The target was NADH dehydrogenase subunit E from Halanaerobium: MDEIIICVGSSCHLKGAEKVIEIFKEEKAKNNLDNIKISGSFCQGNCTEGVNIEINGQKIEAVNEENAGKIFKKHLLSDQNE

The starting antibody Fv, numbered sequentially along each chain, was: VH: QVQLQESGPGLVKPSETLSLTCTVSGFTDDFDLDHWVRQAPGKGLEWLGVIALFGRTVYNTPFTSRLTISVDTSKNQFSLKLSSVTAADTAVYYCARETVSGTYHWGQGTLVTVSS VL: EIVLTQSPDFQSVTPKEKVTITCRASQSVDSVLHWYQQKPDQSPKLLIKHASTLLSGIPSRFSGSGSGTDFTLTINSLEAEDAATYYCQQADTLPYTFGQGTKLEIK

In silico complex, binder last:
């Protein structure tokens, strides 16, 4: 089970957390990835360059609406053998 | 249509633990953040802490040794425990939910009096 | 901790007048500054989020402005029902903090 945690605290809200959430939810639905859990947590500081997220415990910084789709695909669809 | 309601004992003895529960009705988003705020009689608002749905918390500095906030997703509730209370902890306690869009939904508040 | 200082602490005002309340932050909070109205024995009511966005159902006589460290709440034509205590709150940096409050009374 893959787990994505998106920072939704005050700084990440201004950095576009809502847009990042929308993109991740859309990618999950488009690819029928029912085994991915997406949830929020607050940033414990230093969200200056964008939204911080965690994918399966790996921290990824500076996520925004321009790169969120690529980040999702890189970490959650990179092993496509279709 | 999120509605929040605080519940718990209105009277707590000094040195004991103040325990409150916020029951949330309506839709719960996995991205909402849940807060506790208090207001001593005649005083201003004091932020106590926040919890994310999966249990990560931050407490205001004066309360880090005494405050525990927890969530029970099966009951759609989150809770506050404040240990070692004194008369200075007498206040109206509010629960509040912060949405991703920056909107807040507040409970009605419950007065807790710390008295012998 | 970010300290929010409101001015004035108290103001007695005449209906129909313009009222201005300021909130100054000890460091920048960008635009993550909210304004609340609280009447006696009631919970706080969010009026304005993110410095200037008026919440649904709040009368248009309320407005907010500012960014960084200096913020203003304006009531363009005061009505008797606006007698209350007003708080600013920053939600930019944990721990979140509130201003000390501004009490408005009707003359």
């Amino acid at each position: 089970m893959d787990e994505i945690i998106i920072c939704v605290g005050s700084s990440c809200h201004l950095k576009g957390a809502e847009k990042v959430i929308e993109i991740f939810k859309e990618e999950k639905a488009k690819n029928n990835l029912d085994n991915i859990k997406i949830s929020g947590s607050f940033c414990q500081g230093n969200c200056t360059e964008g939204v911080n997220i965690e994918i399966n415990g790996q921290k990824i910084e500076a996520v925004n609406e321009e790169n969120a789709g690529k980040i999702f695909k890189k970490h959650l669809l990179s092993d496509q053998n279709e | 249509q999120v509605q929040l309601q605080e519940s718990g004992p209105g009277l707590v003895k000094p040195s004991e633990t103040l325990s409150l529960t916020c029951t949330v009705s309506g839709f719960t988003d996995d991205f909402d953040l849940d807060h506790w705020v208090r207001q001593a009689p005649g005083k201003g608002l004091e932020w106590l802490g926040v919890i994310a749905l999966f249990g990560r918390t931050v407490y205001n500095t004066p309360f880090t040794s005494r405050l525990t906030i927890s969530v029970d997703t099966s009951k759609n509730q989150f809770s506050l425990k404040l240990s070692s209370v004194t008369a200075a902890d007498t206040a109206v306690y509010y629960c509040a939910r912060e949405t991703v869009s920056g909107t807040y939904h507040w409970g009605q508040g419950t007065l807790v009096t710390v008295s012998s | 901790e970010i300290v929010l200082t409101q001015s004035p602490d108290f103001q007695s005002v005449t209906p129909k007048e313009k009222v201005t309340i300021t909130c100054r932050a000890s460091q920048s909070v960008d635009s993550v500054l909210h304004w609340y109205q609280q009447k006696p024995d009631q919970s706080p009511k969010l009026l304005i989020k993110h410095a200037s966005t008026l919440l649904s159902g709040i009368p248009s006589r309320f407005s907010g402005s500012g960014s960084g460290t200096d913020f203003t709440l304006t009531i363009n034509s005061l009505e008797a029902e606006d007698a209350a205590t007003y708080y600013c709150q920053q939600a930019d940096t944990l721990p979140y903090t509130f201003g000390q409050g501004t009490k408005l009374e009707i003359k």

All structures and binding outcomes here were predicted by computation, and none was measured experimentally.

The first design combined heavy Leu33→Trp + light His50→Arg, and it scored below the starting antibody, which remained the reference. Heavy Leu33 in CDR-H1 had rested against target Val8 and Phe42, and light His50 in CDR-L2 against target His13. Neither new side chain could be placed reliably, so crowding by the larger residues was only a possible explanation.

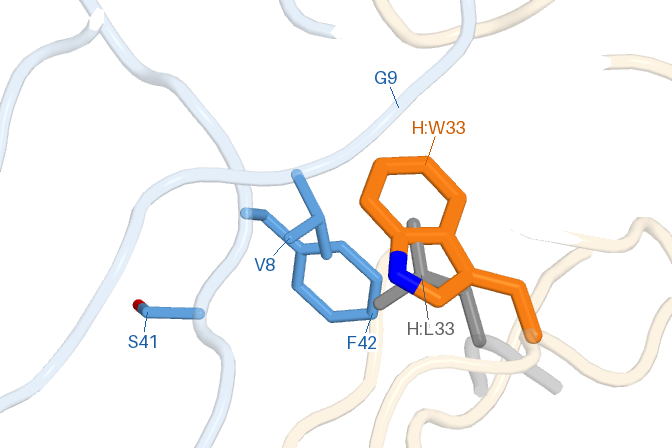
Heavy Leu33→Trp, with the old side chain gray, the new one orange, and target Val8, Gly9, Ser41 and Phe42 blue. Here and below, any dashes link polar atoms that lie close in one sampled model; the text follows the consensus of the predictions, so the two can differ.

Heavy Phe31→Thr, in CDR-H1, was predicted to be tolerated, and the reference stayed. Phenylalanine had reached across target Ile6, Val8, Ile21, Lys25, Ile38, Ser39 and Gly40, whereas threonine kept only Ile21, Ser39 and Gly40. Heavy Arg56 also lost its salt bridge to target Glu54. Gains elsewhere may have compensated: heavy Asp29 paired with target Lys25, and heavy Val100 met target Val8 and Ala17.

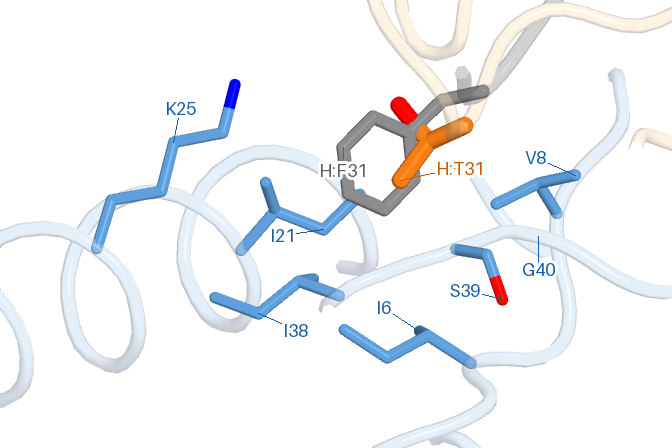
Heavy Phe31→Thr among target Ile6, Val8, Ile21, Lys25 and Ile38.

With heavy Ala52→Asp, in CDR-H2, computed binding went up, and this design became the reference. Aspartate kept alanine's packing against target Ser41 and Phe42 and added a hydrogen bond to that serine. A short polar side chain plausibly suited the neighbouring hydroxyl in this setting. Meanwhile, heavy Val100 picked up target Val8, and heavy Phe31 let go of target Ile6.

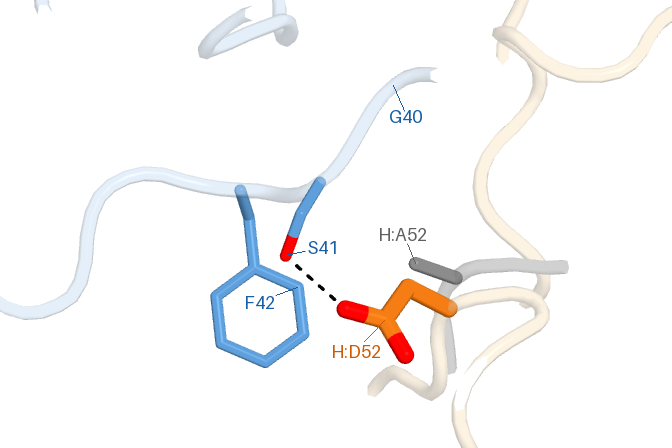
Heavy Ala52→Asp beside target Gly40, Ser41 and Phe42.

In the same loop, heavy Phe54→Leu had a positive predicted effect and was carried forward. The ring had lain against Ile5 and Ser39 on the target's strands, while leucine touched only Ile5. A smaller aliphatic group may have fitted this surface more comfortably, though the contacts alone did not explain the gain.

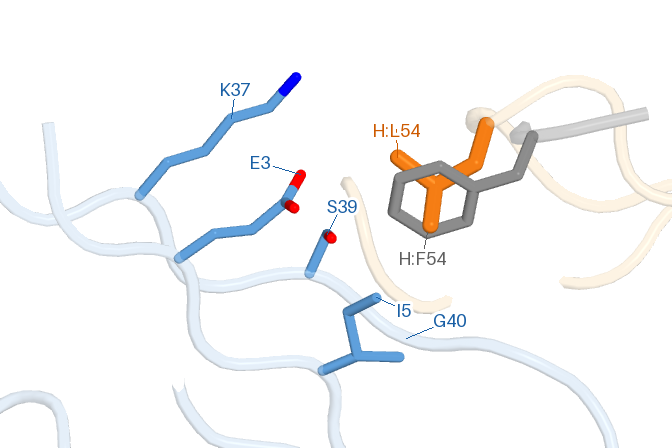
Heavy Phe54→Leu near target Ile5, Lys37 and Ser39.

Heavy Glu98→Tyr + light Val32→Tyr scored far below the reference. In CDR-H3, the glutamate had hydrogen-bonded to both the backbone and side chain of target Ser10, and tyrosine retained only the packing against target Gly9. In CDR-L1, light Tyr32 kept target Ser10 and Ser11, reached Leu14 and hydrogen-bonded to Lys15, but light His50 lost its bond to the target Ser10 backbone. Stripping that serine of polar partners was the likely cost, although neither substitution was tested alone.

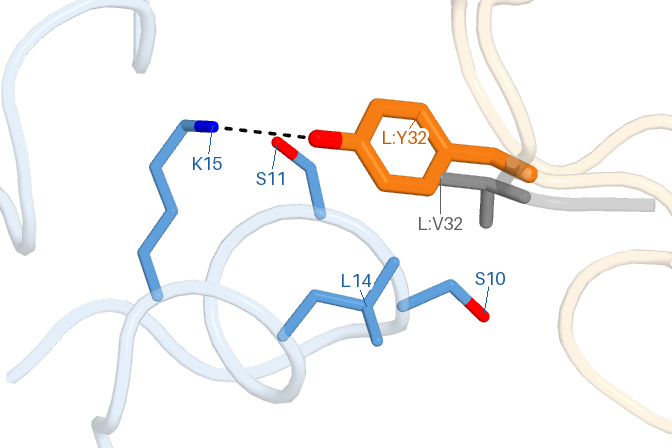
Light Val32→Tyr with target Ser10, Ser11, Leu14 and Lys15.

Heavy Gly102→Leu, in CDR-H3, left computed binding about level and was not kept. Glycine had only grazed target His13, whereas leucine settled against both His13 and Ser10. In exchange, heavy Val100 lost its backbone hydrogen bond to target His13, and heavy Glu98 and light His50 lost packing against target Gly9 and Ser10, respectively. The added bulk seemed to trade some contacts for others.

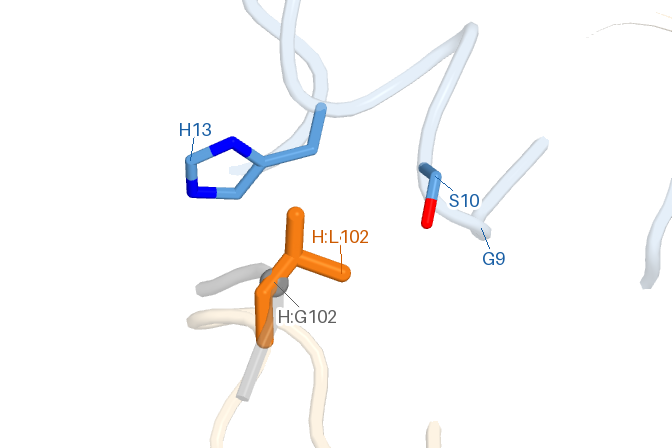
Heavy Gly102→Leu beside target Gly9, Ser10 and His13.

Next door, heavy Ser101→Arg had a neutral predicted effect, so the reference stood. Serine had scarcely reached target His13 and Glu18, while arginine lay against both and formed a salt bridge with the glutamate. Such a charge pair may only have repaid the cost of shedding water and ordering a flexible side chain.

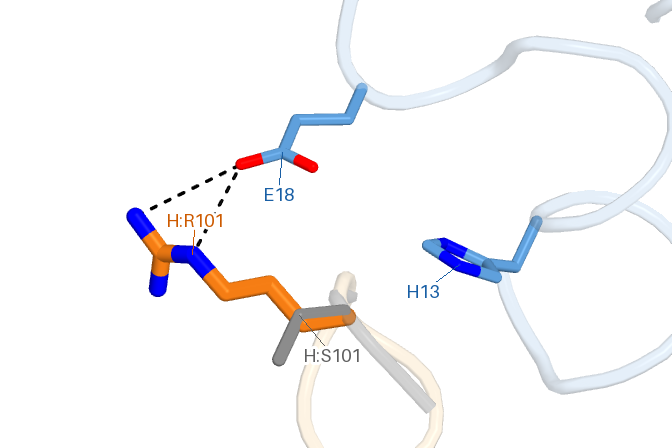
Heavy Ser101→Arg with target His13 and Glu18.

Light Ser31→Arg, in CDR-L1, scored alongside the reference and was set aside. The longer side chain turned a glancing approach to target Leu14 into packing, but it found no charged partner, which perhaps limited its value.

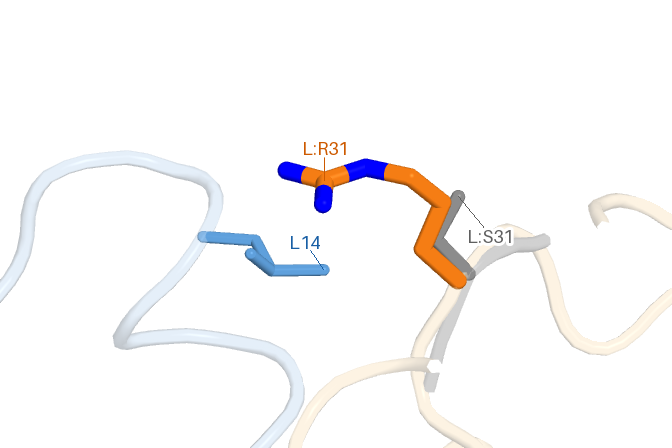
Light Ser31→Arg next to target Leu14.

Back in CDR-H2, heavy Val58→Arg was predicted to be advantageous and entered the reference. Both residues leaned on target Phe42, so no change of partner accounted for the result. Arginine's long chain and flat, positive tip may have covered the aromatic ring better than valine could.

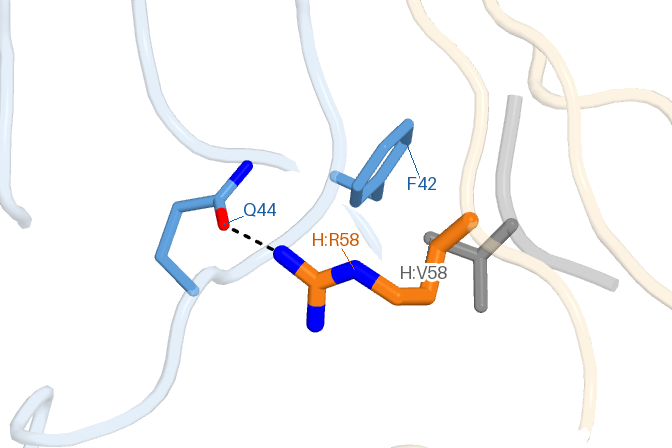
Heavy Val58→Arg near target Phe42 and Gln44.

Heavy Leu53→Val + heavy Tyr104→Phe scored above the reference, and both were carried forward. In CDR-H2, leucine had made no consistent contact, and valine merely brushed target Ser39 and Gly40. In CDR-H3, either ring only skimmed target Ser10. Elsewhere, light Asp92 gained a hydrogen bond to target Ser11. The benefit may therefore have been indirect, and it could not be assigned to either substitution.

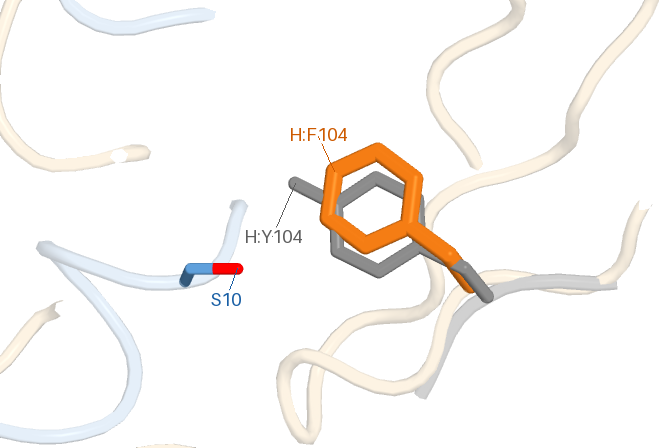
Heavy Tyr104→Phe beside target Ser10.

For heavy Leu54→Tyr + heavy Arg56→Phe, both in CDR-H2, the predicted effect was strongly negative. Tyrosine kept target Ile5, met Ser41 and hydrogen-bonded to Glu3 and Ser39. Phenylalanine preserved arginine's contact with target Phe42 but could not replace its salt bridge to Glu54. Heavy Leu33, heavy Glu98 and light Val32 also lost some packing. The paired rings may have shifted the antibody's seating at a cost that the new hydrogen bonds could not recover.

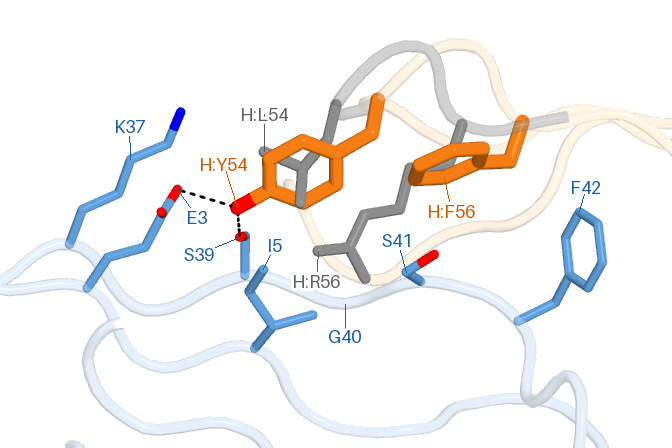
Heavy Leu54→Tyr + heavy Arg56→Phe with target Glu3, Ile5, Ser39, Ser41 and Phe42.

Heavy Asp52→Ala restored the starting residue, and computed binding held about steady, leaving aspartate in the reference. Alanine still sat against target Ser41 and Phe42, although the hydrogen bond to Ser41 disappeared, as did that between light Asp92 and target Ser11. Aspartate's earlier advantage apparently depended on its surroundings, which had since changed.

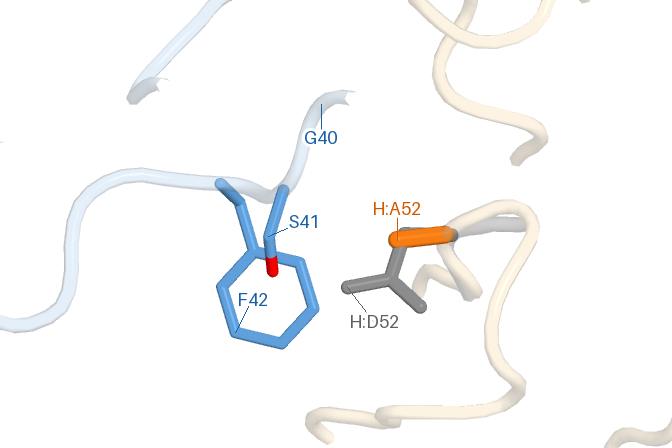
Heavy Asp52→Ala near target Gly40, Ser41 and Phe42.

With heavy Asp52→Leu, computed binding went down sharply. Leucine touched target Gly40, Ser41 and Phe42 without bonding to the serine, but alanine had lacked that bond too. More tellingly, heavy Asp30 lost its packing against target Ser39 and its backbone hydrogen bond to target Gly40, and heavy Leu33 lost target Ser41. Despite new contacts elsewhere, the bulkier side chain seemed to have pried CDR-H1 from the target strand.

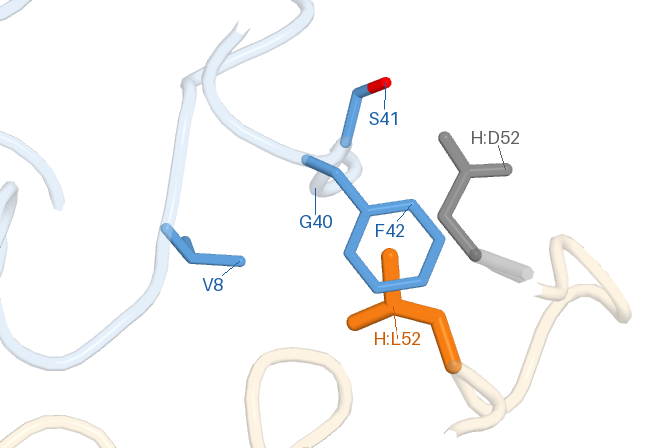
Heavy Asp52→Leu among target Val8, Gly40, Ser41 and Phe42.

Heavy Phe31→Met + heavy Asp52→Glu was predicted to be severely damaging. Methionine kept the ring's partners except target Lys25. Glutamate retained the hydrogen bond to target Ser41 and added one to the Phe42 backbone, while heavy Arg56 gave up target Glu54 and bonded to Ser41. Excess length at heavy position 52 was consistent with the leucine result, but methionine's share could not be separated.

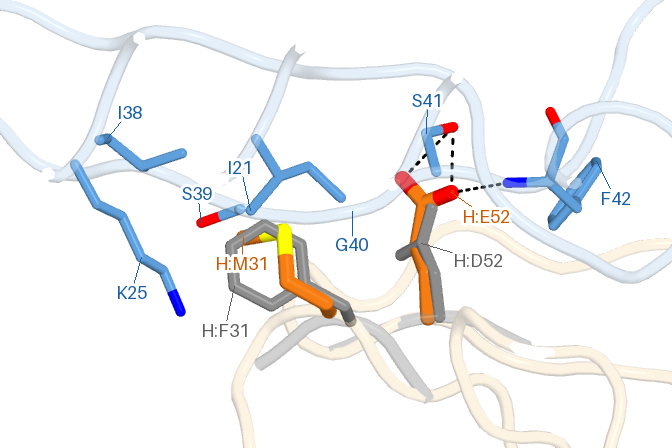
Heavy Phe31→Met + heavy Asp52→Glu with target Ile21, Lys25, Ile38, Ser41 and Phe42.

Heavy Asp52→Ser + light Asp92→Glu scored level with the reference and did not replace it. Serine touched target Ser41 but lacked aspartate's hydrogen bond and its contact with Phe42. In CDR-L3, glutamate preserved the bond to target Ser11. This again suggested that compactness at heavy position 52 mattered more than any particular bond.

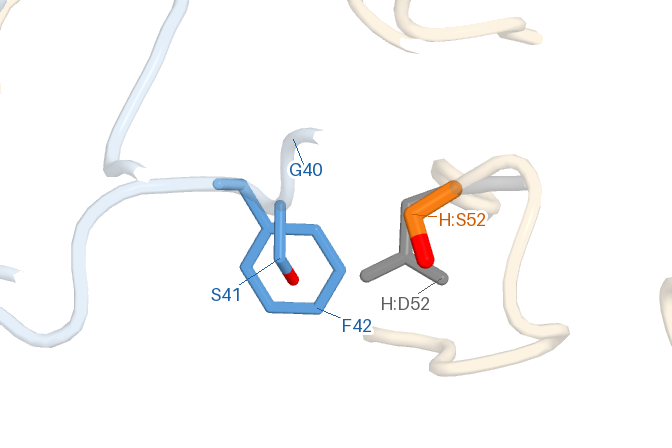
Heavy Asp52→Ser beside target Gly40, Ser41 and Phe42.

Heavy Thr57→Ile, in CDR-H2, was predicted to be tolerated but was not adopted. Both side chains lay at the very edge of contact with target Phe42, so the extra hydrophobic surface probably had little to act on.

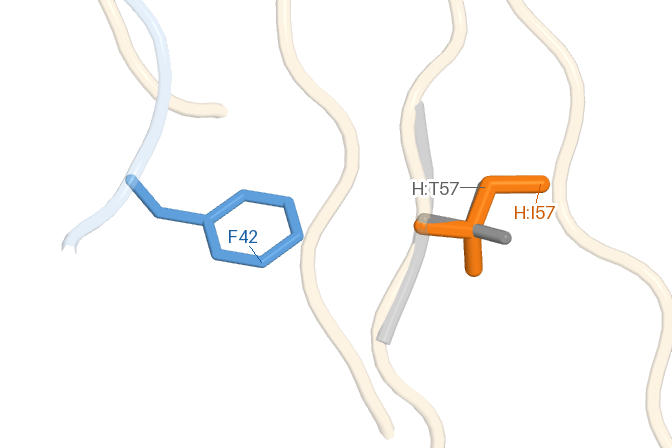
Heavy Thr57→Ile near target Phe42.

The best design carried heavy Ala52→Asp + Leu53→Val + Phe54→Leu + Val58→Arg + Tyr104→Phe and scored far above the start, with a confidently predicted interface. Its sequence was: VH: QVQLQESGPGLVKPSETLSLTCTVSGFTDDFDLDHWVRQAPGKGLEWLGVIDVLGRTRYNTPFTSRLTISVDTSKNQFSLKLSSVTAADTAVYYCARETVSGTFHWGQGTLVTVSS VL: EIVLTQSPDFQSVTPKEKVTITCRASQSVDSVLHWYQQKPDQSPKLLIKHASTLLSGIPSRFSGSGSGTDFTLTINSLEAEDAATYYCQQADTLPYTFGQGTKLEIK

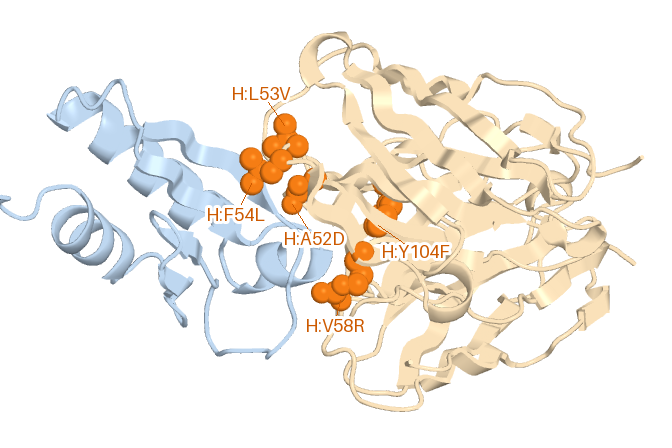
The whole final complex, with the target pale blue, the antibody pale orange and the side chains that differ from the start as orange spheres.

Taken together, the predictions favored a binder that surrounded target Phe42 with aliphatic side chains at heavy 33, heavy 50 and light 94, and with arginines at heavy 56 and 58, which also reached target Glu54 and Gln44, respectively. They favored a compact residue at heavy 52, such as aspartate, and leucine over phenylalanine at heavy 54, against target Ile5. Nearby, heavy Asp30 held target Gly40 backbone to backbone, and heavy Phe31 covered the patch around target Ile21, although threonine was tolerated there.

Around target Ser10, the favored arrangement was polar, with hydrogen bonds from heavy Glu98, light His34 and light His50, and an acidic residue at light 92 for target Ser11. The predictions argued against bulk at heavy 52 and, on the evidence of paired substitutions only, against aromatic rings at heavy 33, 56 and 98. Longer side chains toward target His13, Leu14 and Glu18 brought no clear gain, and new contacts were a poor guide to predicted binding when they disturbed those already in place.